# Fitting a minibinder to a DUF2835 family protein

The binder covers a patch of helices and loops on a DUF2835 family protein from Alteromonadaceae, where nonpolar and charged side chains lie close together.

Target sequence: MSQTYFFSLDVSIQECEQLYTGLHHTVTATAHNGLRVQLPSANLRKFIKPNGIKGVFCMIVDSHNKIQSFQQVK

Starting 72-residue minibinder: GPPLGELVPPSDEERIEEYRRDPERARRKFELMIRFMDENGLYADEDESEEEAALRAALVHRAGERLVRAEE

Co-folded model of the target and the binder:
């Protein structure tokens, strides 16, 4: 059974540099349903902009905890 | 077109090594990569494939390397 999470991110550009280097493997975010989720840095790198990462994201995870979908929706 | 193997984004190990060898150069290259991406509208697409994302990342990384070398 898959699980769907919505969460907001507001990551500074300085923190994005650490995500880019691989020094930080995950980012912990609070989903809109109140649950904490760990987000692999590899999935976030493509969303880095000059002002960091800002927006609403949707992540779908299968029953084996594999990410099936990771998209910016706003 | 050129083989995709020639346009491959750096691995995590390669990125870590760049920062270890010359952290100031690596930080500057990162800034130039992000600026290049922003100026050229090279953002993630909702429908892009994994291959398209990797190619975009490789192009941005190649541009960053060229730009930082130009400052040296």
């Amino acid at each position: 059974m898959s699980q769907t999470y919505f969460f907001s991110l507001d990551v500074s550009i300085q923190e994005c540099e650490q995500l880019y280097t691989g020094l930080h493997h995950t980012v912990t975010a609070t989903a809109h349903n109140g649950l904490r989720v760990q987000l692999p840095s590899a999935n976030l790198r493509k969303f880095i902009k000059p002002n960091g990462i800002k927006g609403v994201f949707c992540m779908i995870v299968d029953s084996h905890n594999k990410i099936q979908s990771f998209q910016q929706v706003k | 077109g050129p083989p995709l193997g020639e346009l491959v984004p750096p691995s995590d190990e390669e990125r870590i090594e760049e920062y270890r060898r010359d952290p100031e150069r690596a930080r500057r290259k990162f800034e130039l990569m992000i600026r290049f991406m922003d100026e050229n509208g090279l953002y993630a697409d909702e429908d892009e494939s994994e291959e398209e994302a990797a190619l975009r990342a490789a192009l941005v990384h190649r541009a960053g390397e060229r730009l930082v070398r130009a400052e040296e």

All structures and binding outcomes here are computed, not measured. Each trial makes substitutions in the binder and is compared with the parent sequence, the best design so far.

## 1. p.Arg15Lys/p.Ile16Val/p.Met37Glu

In binder helix 1, Arg15 hydrogen-bonds to the backbone of target Tyr20, and Ile16 grazes target Thr21. Binder Met37, in helix 2, brushes target Ile48 and Lys49. What does replacing them do?

The variant ranks worse and cannot be placed reliably on the target. Lysine keeps the charge but may lack arginine's hydrogen-bonding reach, though any of these substitutions could be responsible.

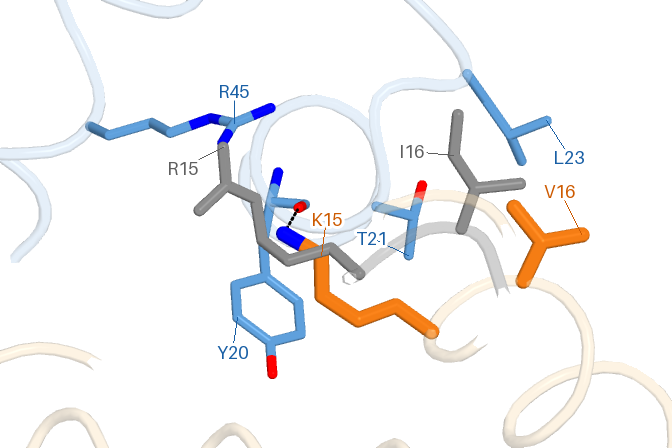
Binder p.Arg15Lys/p.Ile16Val near target Tyr20 and Thr21, with old side chains gray, new ones orange and target residues blue. These views use one predicted model apiece and draw its polar contacts as dashes; a bond that most other predictions lack is treated as absent in the text.

## 2. p.Arg15Gln/p.Arg56Thr

Binder Arg15 sits near the like-charged target Arg45, while binder Arg56, in helix 3, skims target Lys46. How do neutral replacements fare?

They rank far worse, with no dependable binding geometry. Any relief from repulsion seems outweighed by what the arginines provide.

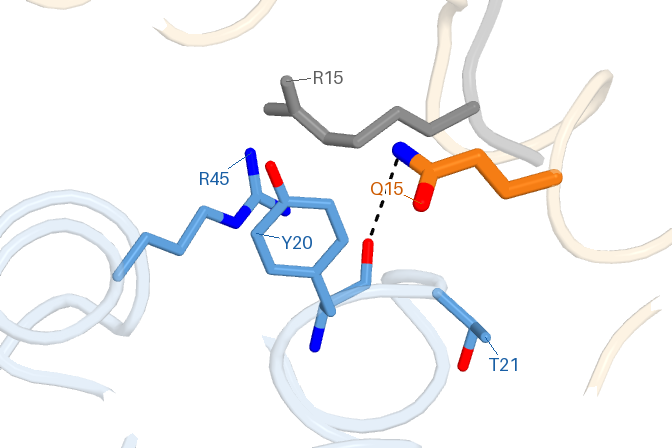
Binder p.Arg15Gln beside target Tyr20, Thr21 and Arg45.

## 3. p.Asp12Ser/p.Asp38Glu/p.Ala44Met

Binder Asp12, in helix 1, forms a salt bridge with target Arg45. Binder Asp38 (helix 2) and Ala44 (a loop) rest against target Pro50 and Lys46, respectively. What follows when they change?

The combination is predicted to be damaging, and its placement is uncertain. Serine cannot supply the bridge's negative charge, which is one possible cause.

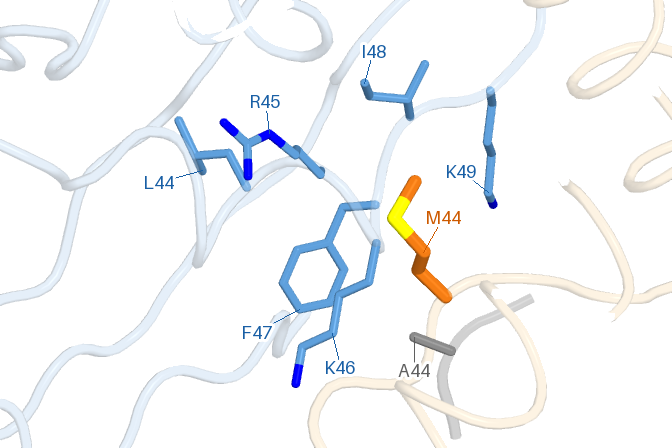
Binder p.Ala44Met, overlaid on the earlier pose, near target Lys46 and Phe47.

## 4. p.Arg27Asn

Binder Arg27, in helix 2, lies against target Glu17 and forms a salt bridge with it. How does asparagine compare?

It ranks far worse, leaving the complex unresolved. This lone substitution suggests that arginine's length, charge or helix preference matters here.

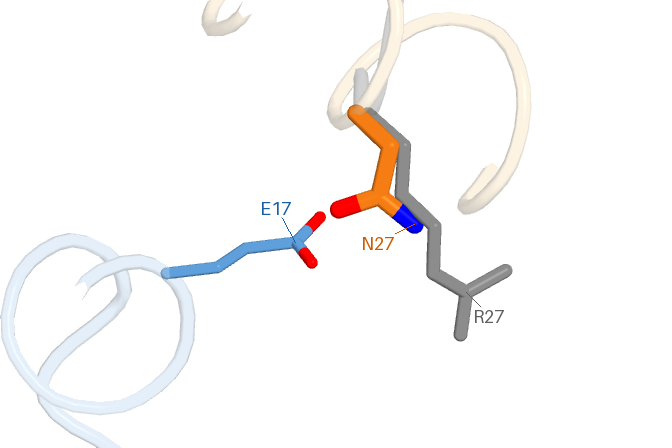
Binder p.Arg27Asn, overlaid on the earlier pose, near target Glu17.

## 5. p.Arg15Trp/p.Ile16Leu/p.Arg56Asn

Binder Arg15 lies along target Tyr20 and Thr21, while binder Ile16 and Arg56 just reach target Thr21 and Lys46. What happens with tryptophan, leucine and asparagine?

The predicted damage is large, and no clear pose emerges. Tryptophan's rigid ring may be unable to reproduce arginine's bond to the target backbone.

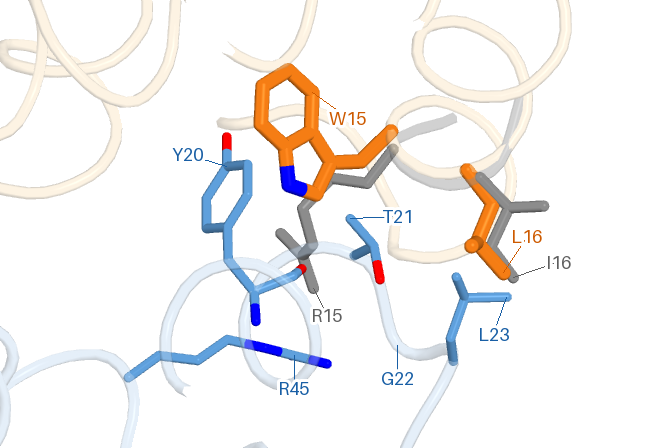
Binder p.Arg15Trp/p.Ile16Leu, overlaid on the earlier pose, near target Tyr20 and Thr21.

## 6. p.Tyr19Phe/p.Phe30Ala

Binder Tyr19, in helix 1, hydrogen-bonds to target Glu17. Binder Phe30, in helix 2, nestles among target Ile13, Cys16, Glu17, Tyr20 and Ile48. What comes of removing a hydroxyl and a ring?

This pair ranks far worse and has no trustworthy placement. Alanine probably leaves the largely nonpolar site unfilled, although the missing hydroxyl may contribute.

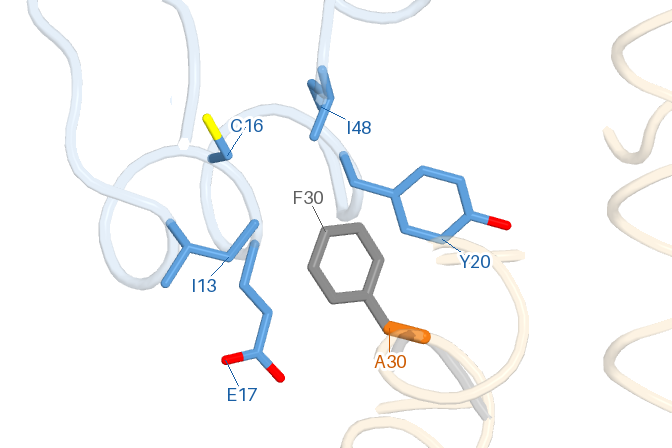
Binder p.Phe30Ala, overlaid on the earlier pose, near target Ile13, Tyr20 and Ile48.

## 7. p.Gly64Ala

Binder Gly64, in helix 3, makes no lasting target contact. Does adding a methyl group matter?

The variant ranks better and becomes the parent sequence. Ala64 also stays off the target, but binder Arg15 gains a hydrogen bond to target Tyr20, and binder Ile16 meets target Gly22. Binder Tyr19 leaves target Glu17 and Tyr20 for Leu23. Alanine favors helices more than glycine does, so it may steady the fold.

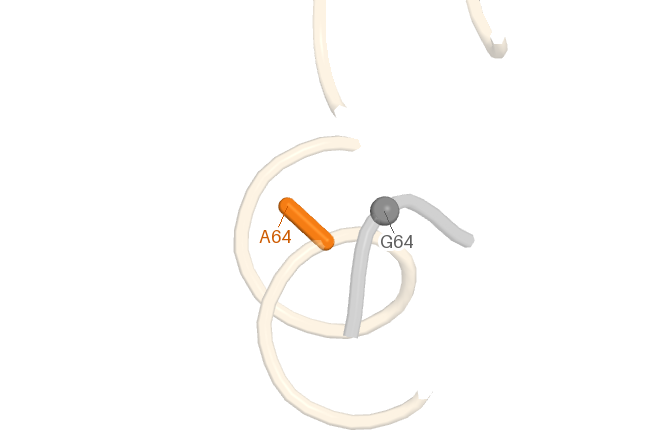
Binder p.Gly64Ala, with no target residue close enough to draw.

## 8. p.Glu48Leu/p.His61Ile

Binder Glu48 (a loop) and His61 (helix 3) lightly touch target Lys46 and Tyr20, respectively. How do nonpolar side chains fare here?

They are predicted to be very damaging. Binder Leu48 has no persistent target partner, and binder Ile61 still only grazes target Tyr20. Among other shifts, binder Arg15 loses its recently gained hydrogen bond, hinting at an indirect disturbance.

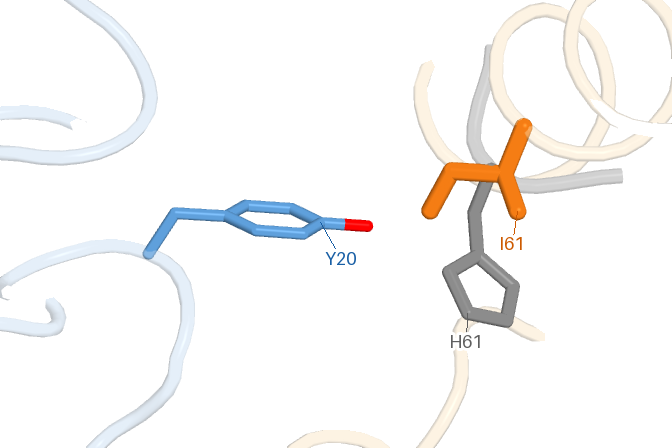
Binder p.His61Ile beside target Tyr20.

## 9. p.Ile16Gln/p.Ile34Arg/p.Asp38Trp

Binder Ile16 touches target Gly22, while binder Ile34 and Asp38, in helix 2, meet target Pro50. What does this trio of replacements bring?

It ranks far worse, without a settled pose. Arginine and tryptophan may crowd the proline, but neither is tested alone.

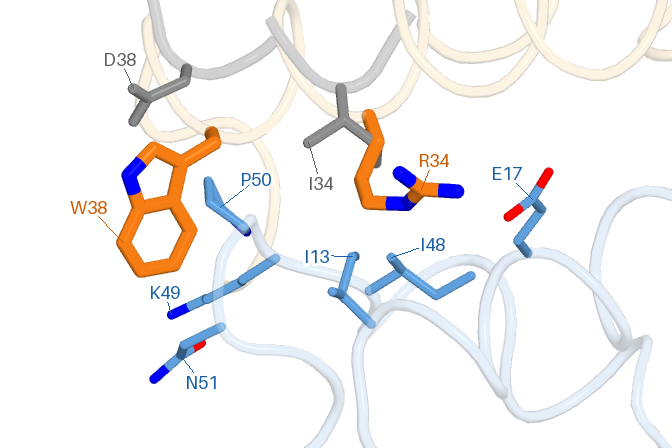
Binder p.Ile34Arg/p.Asp38Trp, overlaid on the earlier pose, near target Lys49 and Pro50.

## 10. p.Arg15Met

Binder Arg15 both leans on and hydrogen-bonds to target Tyr20. What about a long, nonpolar substitute?

Methionine ranks far worse, and its contacts cannot be assigned. A flexible chain alone seems insufficient, pointing to arginine's hydrogen-bonding guanidinium tip.

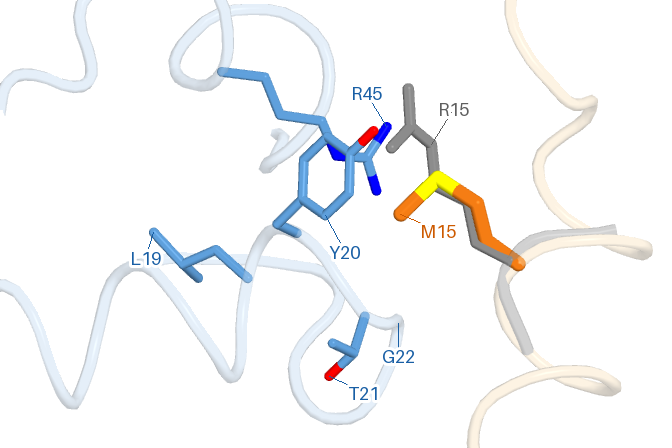
Binder p.Arg15Met, overlaid on the earlier pose, near target Tyr20 and Arg45.

## 11. p.Phe30Asp

Binder Phe30 still sits among target Ile13, Cys16, Glu17, Tyr20 and Ile48. How does aspartate suit them?

It is predicted to be severely damaging, with no reliable complex. It probably sacrifices nonpolar packing while bringing negative charge near target Glu17.

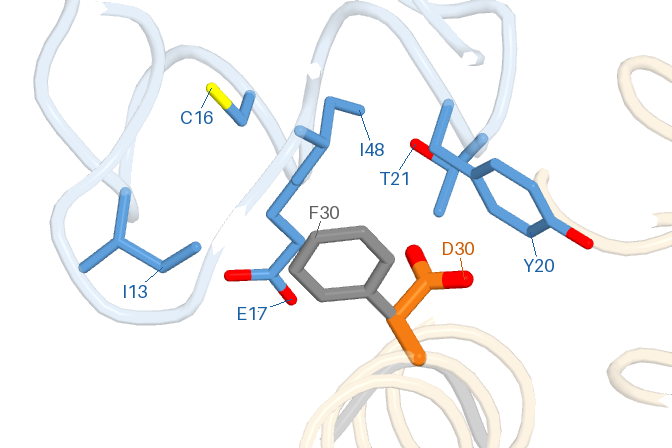
Binder p.Phe30Asp, overlaid on the earlier pose, near target Ile13, Glu17 and Tyr20.

## 12. p.Tyr19Val/p.Phe30Leu/p.Tyr43Phe

Binder Tyr19 touches target Thr21 and Leu23, binder Phe30 fills its usual site, and binder Tyr43, in a loop, covers target Lys49 and Pro50. What do smaller nonpolar residues achieve?

The design ranks far worse and its orientation is unclear. Shape may matter beyond hydrophobicity, though the individual effects are inseparable.

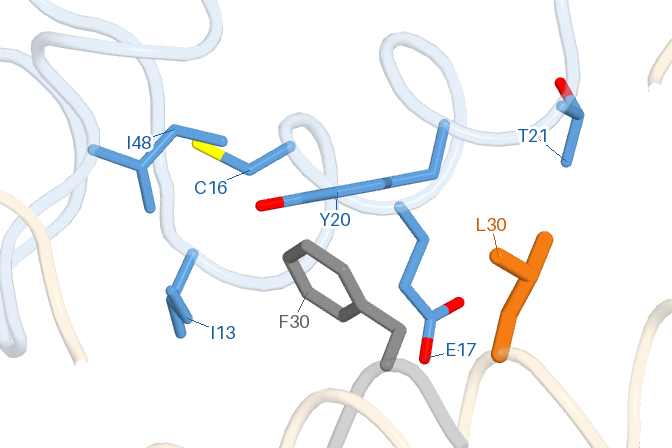
Binder p.Phe30Leu among target Ile13, Cys16, Tyr20 and Ile48.

## 13. p.Ile16Glu/p.Glu31Arg

Binder Ile16 rests on target Gly22, while binder Glu31, in helix 2, has no regular target partner. What does rearranging charge do?

It is predicted to be advantageous, and both substitutions enter the parent sequence. Binder Glu16 makes a backbone-to-backbone hydrogen bond with target Thr21, and binder Ala44 settles against target Lys46. Binder Arg31 has no stable contact in this model, but its charge may complement target Glu17.

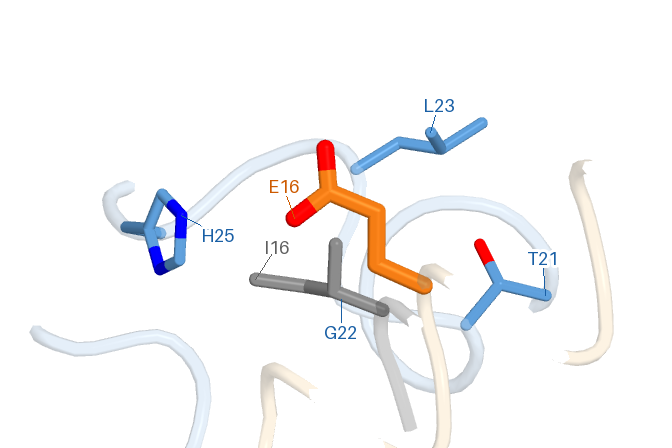
Binder p.Ile16Glu beside target Thr21, Gly22 and Leu23.

## 14. p.Arg15Phe/p.Ile34Val

Binder Arg15 holds the backbone of target Tyr20, and binder Ile34 meets target Pro50. How do a ring and a shorter branch compare?

They rank far worse, yielding no convincing pose. Phenylalanine's side chain cannot donate a hydrogen bond, a plausible cause, though valine may also cost packing.

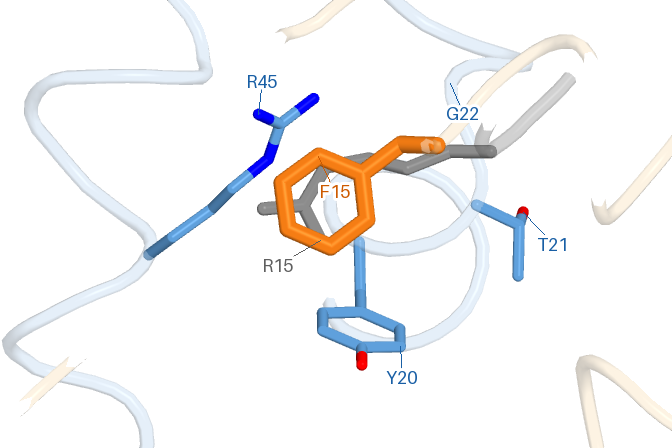
Binder p.Arg15Phe beside target Tyr20, Thr21 and Arg45.

## 15. p.Asp12Glu/p.Arg56Glu

Binder Asp12 pairs with target Arg45, and binder Arg56 skims target Lys46. What if both become glutamate?

The result ranks far worse. Binder Glu12 keeps the salt bridge, touches target Gly22 and hydrogen-bonds to target His25, while binder Glu56 has no lasting target contact. Losses elsewhere may outweigh the gains: binder Tyr43 leaves target Pro50, and binder His61 loses a hydrogen bond to target Tyr20.

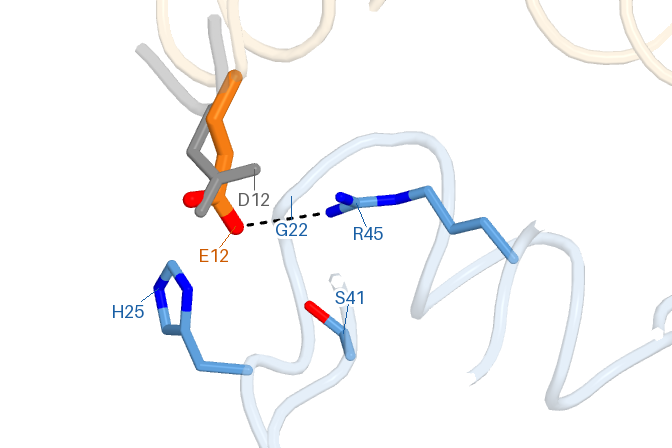
Binder p.Asp12Glu beside target Gly22, His25 and Arg45.

## 16. p.Glu16Phe/p.Asp38Gln/p.Ala44Ser

Binder Glu16 bonds through its backbone to target Thr21, while binder Asp38 and Ala44 contact target Pro50 and Lys46. How does this combination fare?

It ranks better, and all three substitutions join the parent sequence. Binder Phe16 trades the backbone bond for packing against target Gly22 and Leu23. Binder Gln38 stays on target Pro50, binder Ser44 only brushes target Lys46, and binder Ile34 reaches target Ile13. The ring may help by covering the target loop, but its contribution is not isolated.

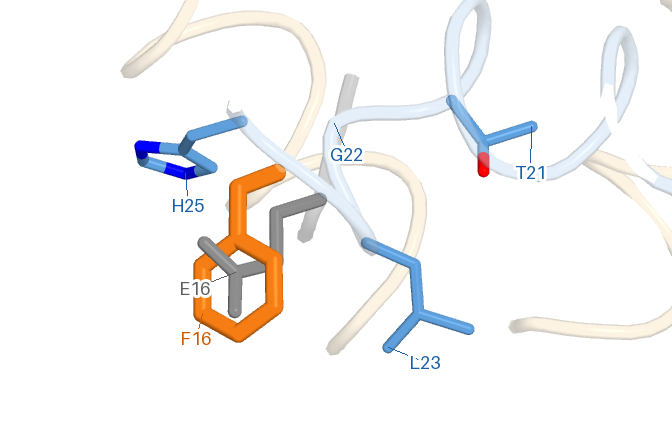
Binder p.Glu16Phe beside target Thr21, Gly22 and Leu23.

## 17. p.Phe16Ile/p.Ala26Phe/p.Ser44Val

Binder Phe16 covers target Gly22 and Leu23, while binder Ala26 (helix 2) and Ser44 graze target Thr21 and Lys46. What does redistributing nonpolar bulk do?

The prediction is strongly damaging. Binder Ile16 keeps the loop contacts and restores the backbone bond, binder Phe26 meets target Tyr20 and Thr21, and binder Val44 meets target Lys46 and Phe47. Binder His61 loses its packing against target Tyr20, perhaps through crowding, but the contacts do not clearly explain the drop.

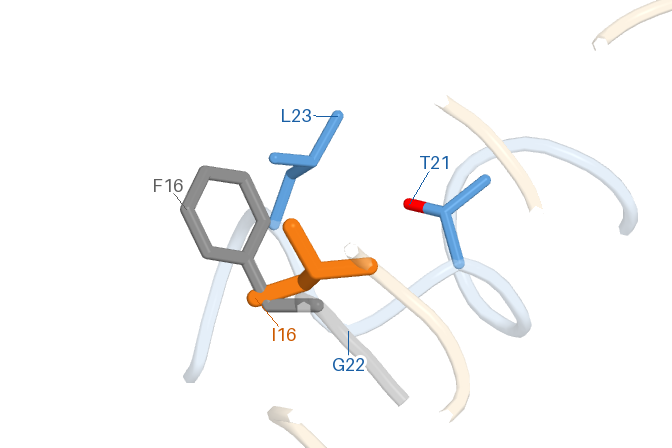
Binder p.Phe16Ile beside target Thr21, Gly22 and Leu23.

## 18. p.Phe16Tyr

Binder Phe16 lies against target Gly22 and Leu23. Does adding a hydroxyl matter?

It is predicted to be tolerated, ranking about the same, so the parent sequence keeps phenylalanine. Tyrosine retains the packing and adds a backbone hydrogen bond to target Thr21. Either ring apparently serves.

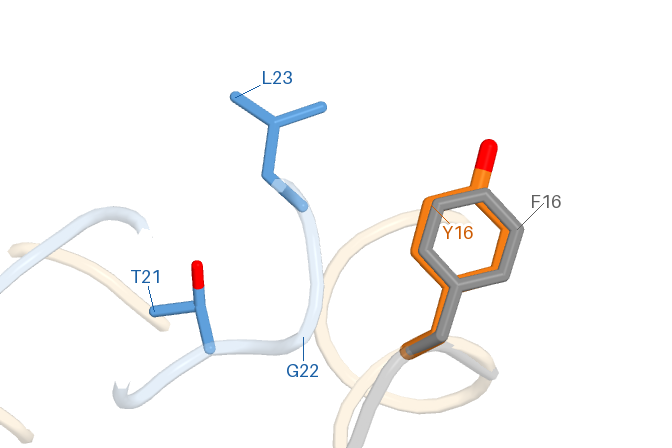
Binder p.Phe16Tyr beside target Thr21, Gly22 and Leu23.

## What this target wants

The best design comes from trial 16 and carries p.Ile16Phe/p.Glu31Arg/p.Asp38Gln/p.Ala44Ser/p.Gly64Ala. It ranks far better than the start, and its interface is predicted with confidence.

Final sequence: GPPLGELVPPSDEERFEEYRRDPERARRKFRLMIRFMQENGLYSDEDESEEEAALRAALVHRAAERLVRAEE

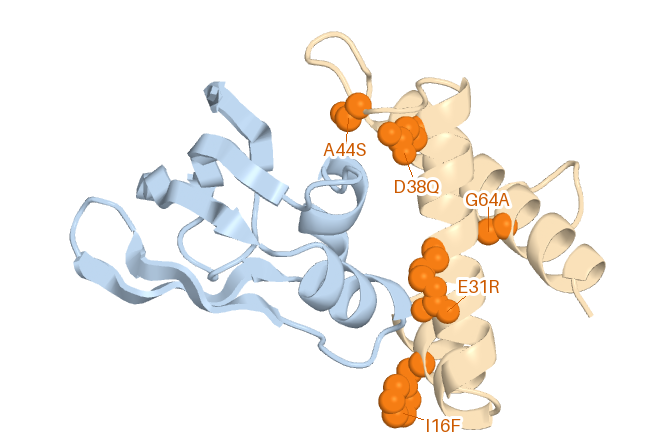
The final complex, with the target pale blue, the binder pale orange and side chains that differ from the start as orange spheres.

The predictions favor a binder that surrounds target Tyr20. Binder Arg15 bonds to its backbone, binder Phe30 fills the adjoining nonpolar site, and binder Met33 and His61 lie against it, the histidine also forming a hydrogen bond. Single substitutions give the clearest support for keeping binder Arg15, Arg27 and Phe30.

Around that center, the models favor complementary charge. Binder Asp12 pairs with target Arg45, and binder Arg27 and Arg31 meet target Glu17, with Arg31 supplying the salt bridge in the final model. Aromatic residues at binder positions 16 and 19 cover target Thr21 to Leu23, while binder Ile34, Gln38 and Tyr43 gather around target Pro50. Away from the interface, alanine is preferred to glycine at binder position 64.

The predictions argue against replacing binder Arg15, shortening binder Arg27, or putting a small or charged residue at binder position 30. With less certainty, they also disfavor crowding target Pro50 or gaining peripheral contacts at the expense of those around target Tyr20.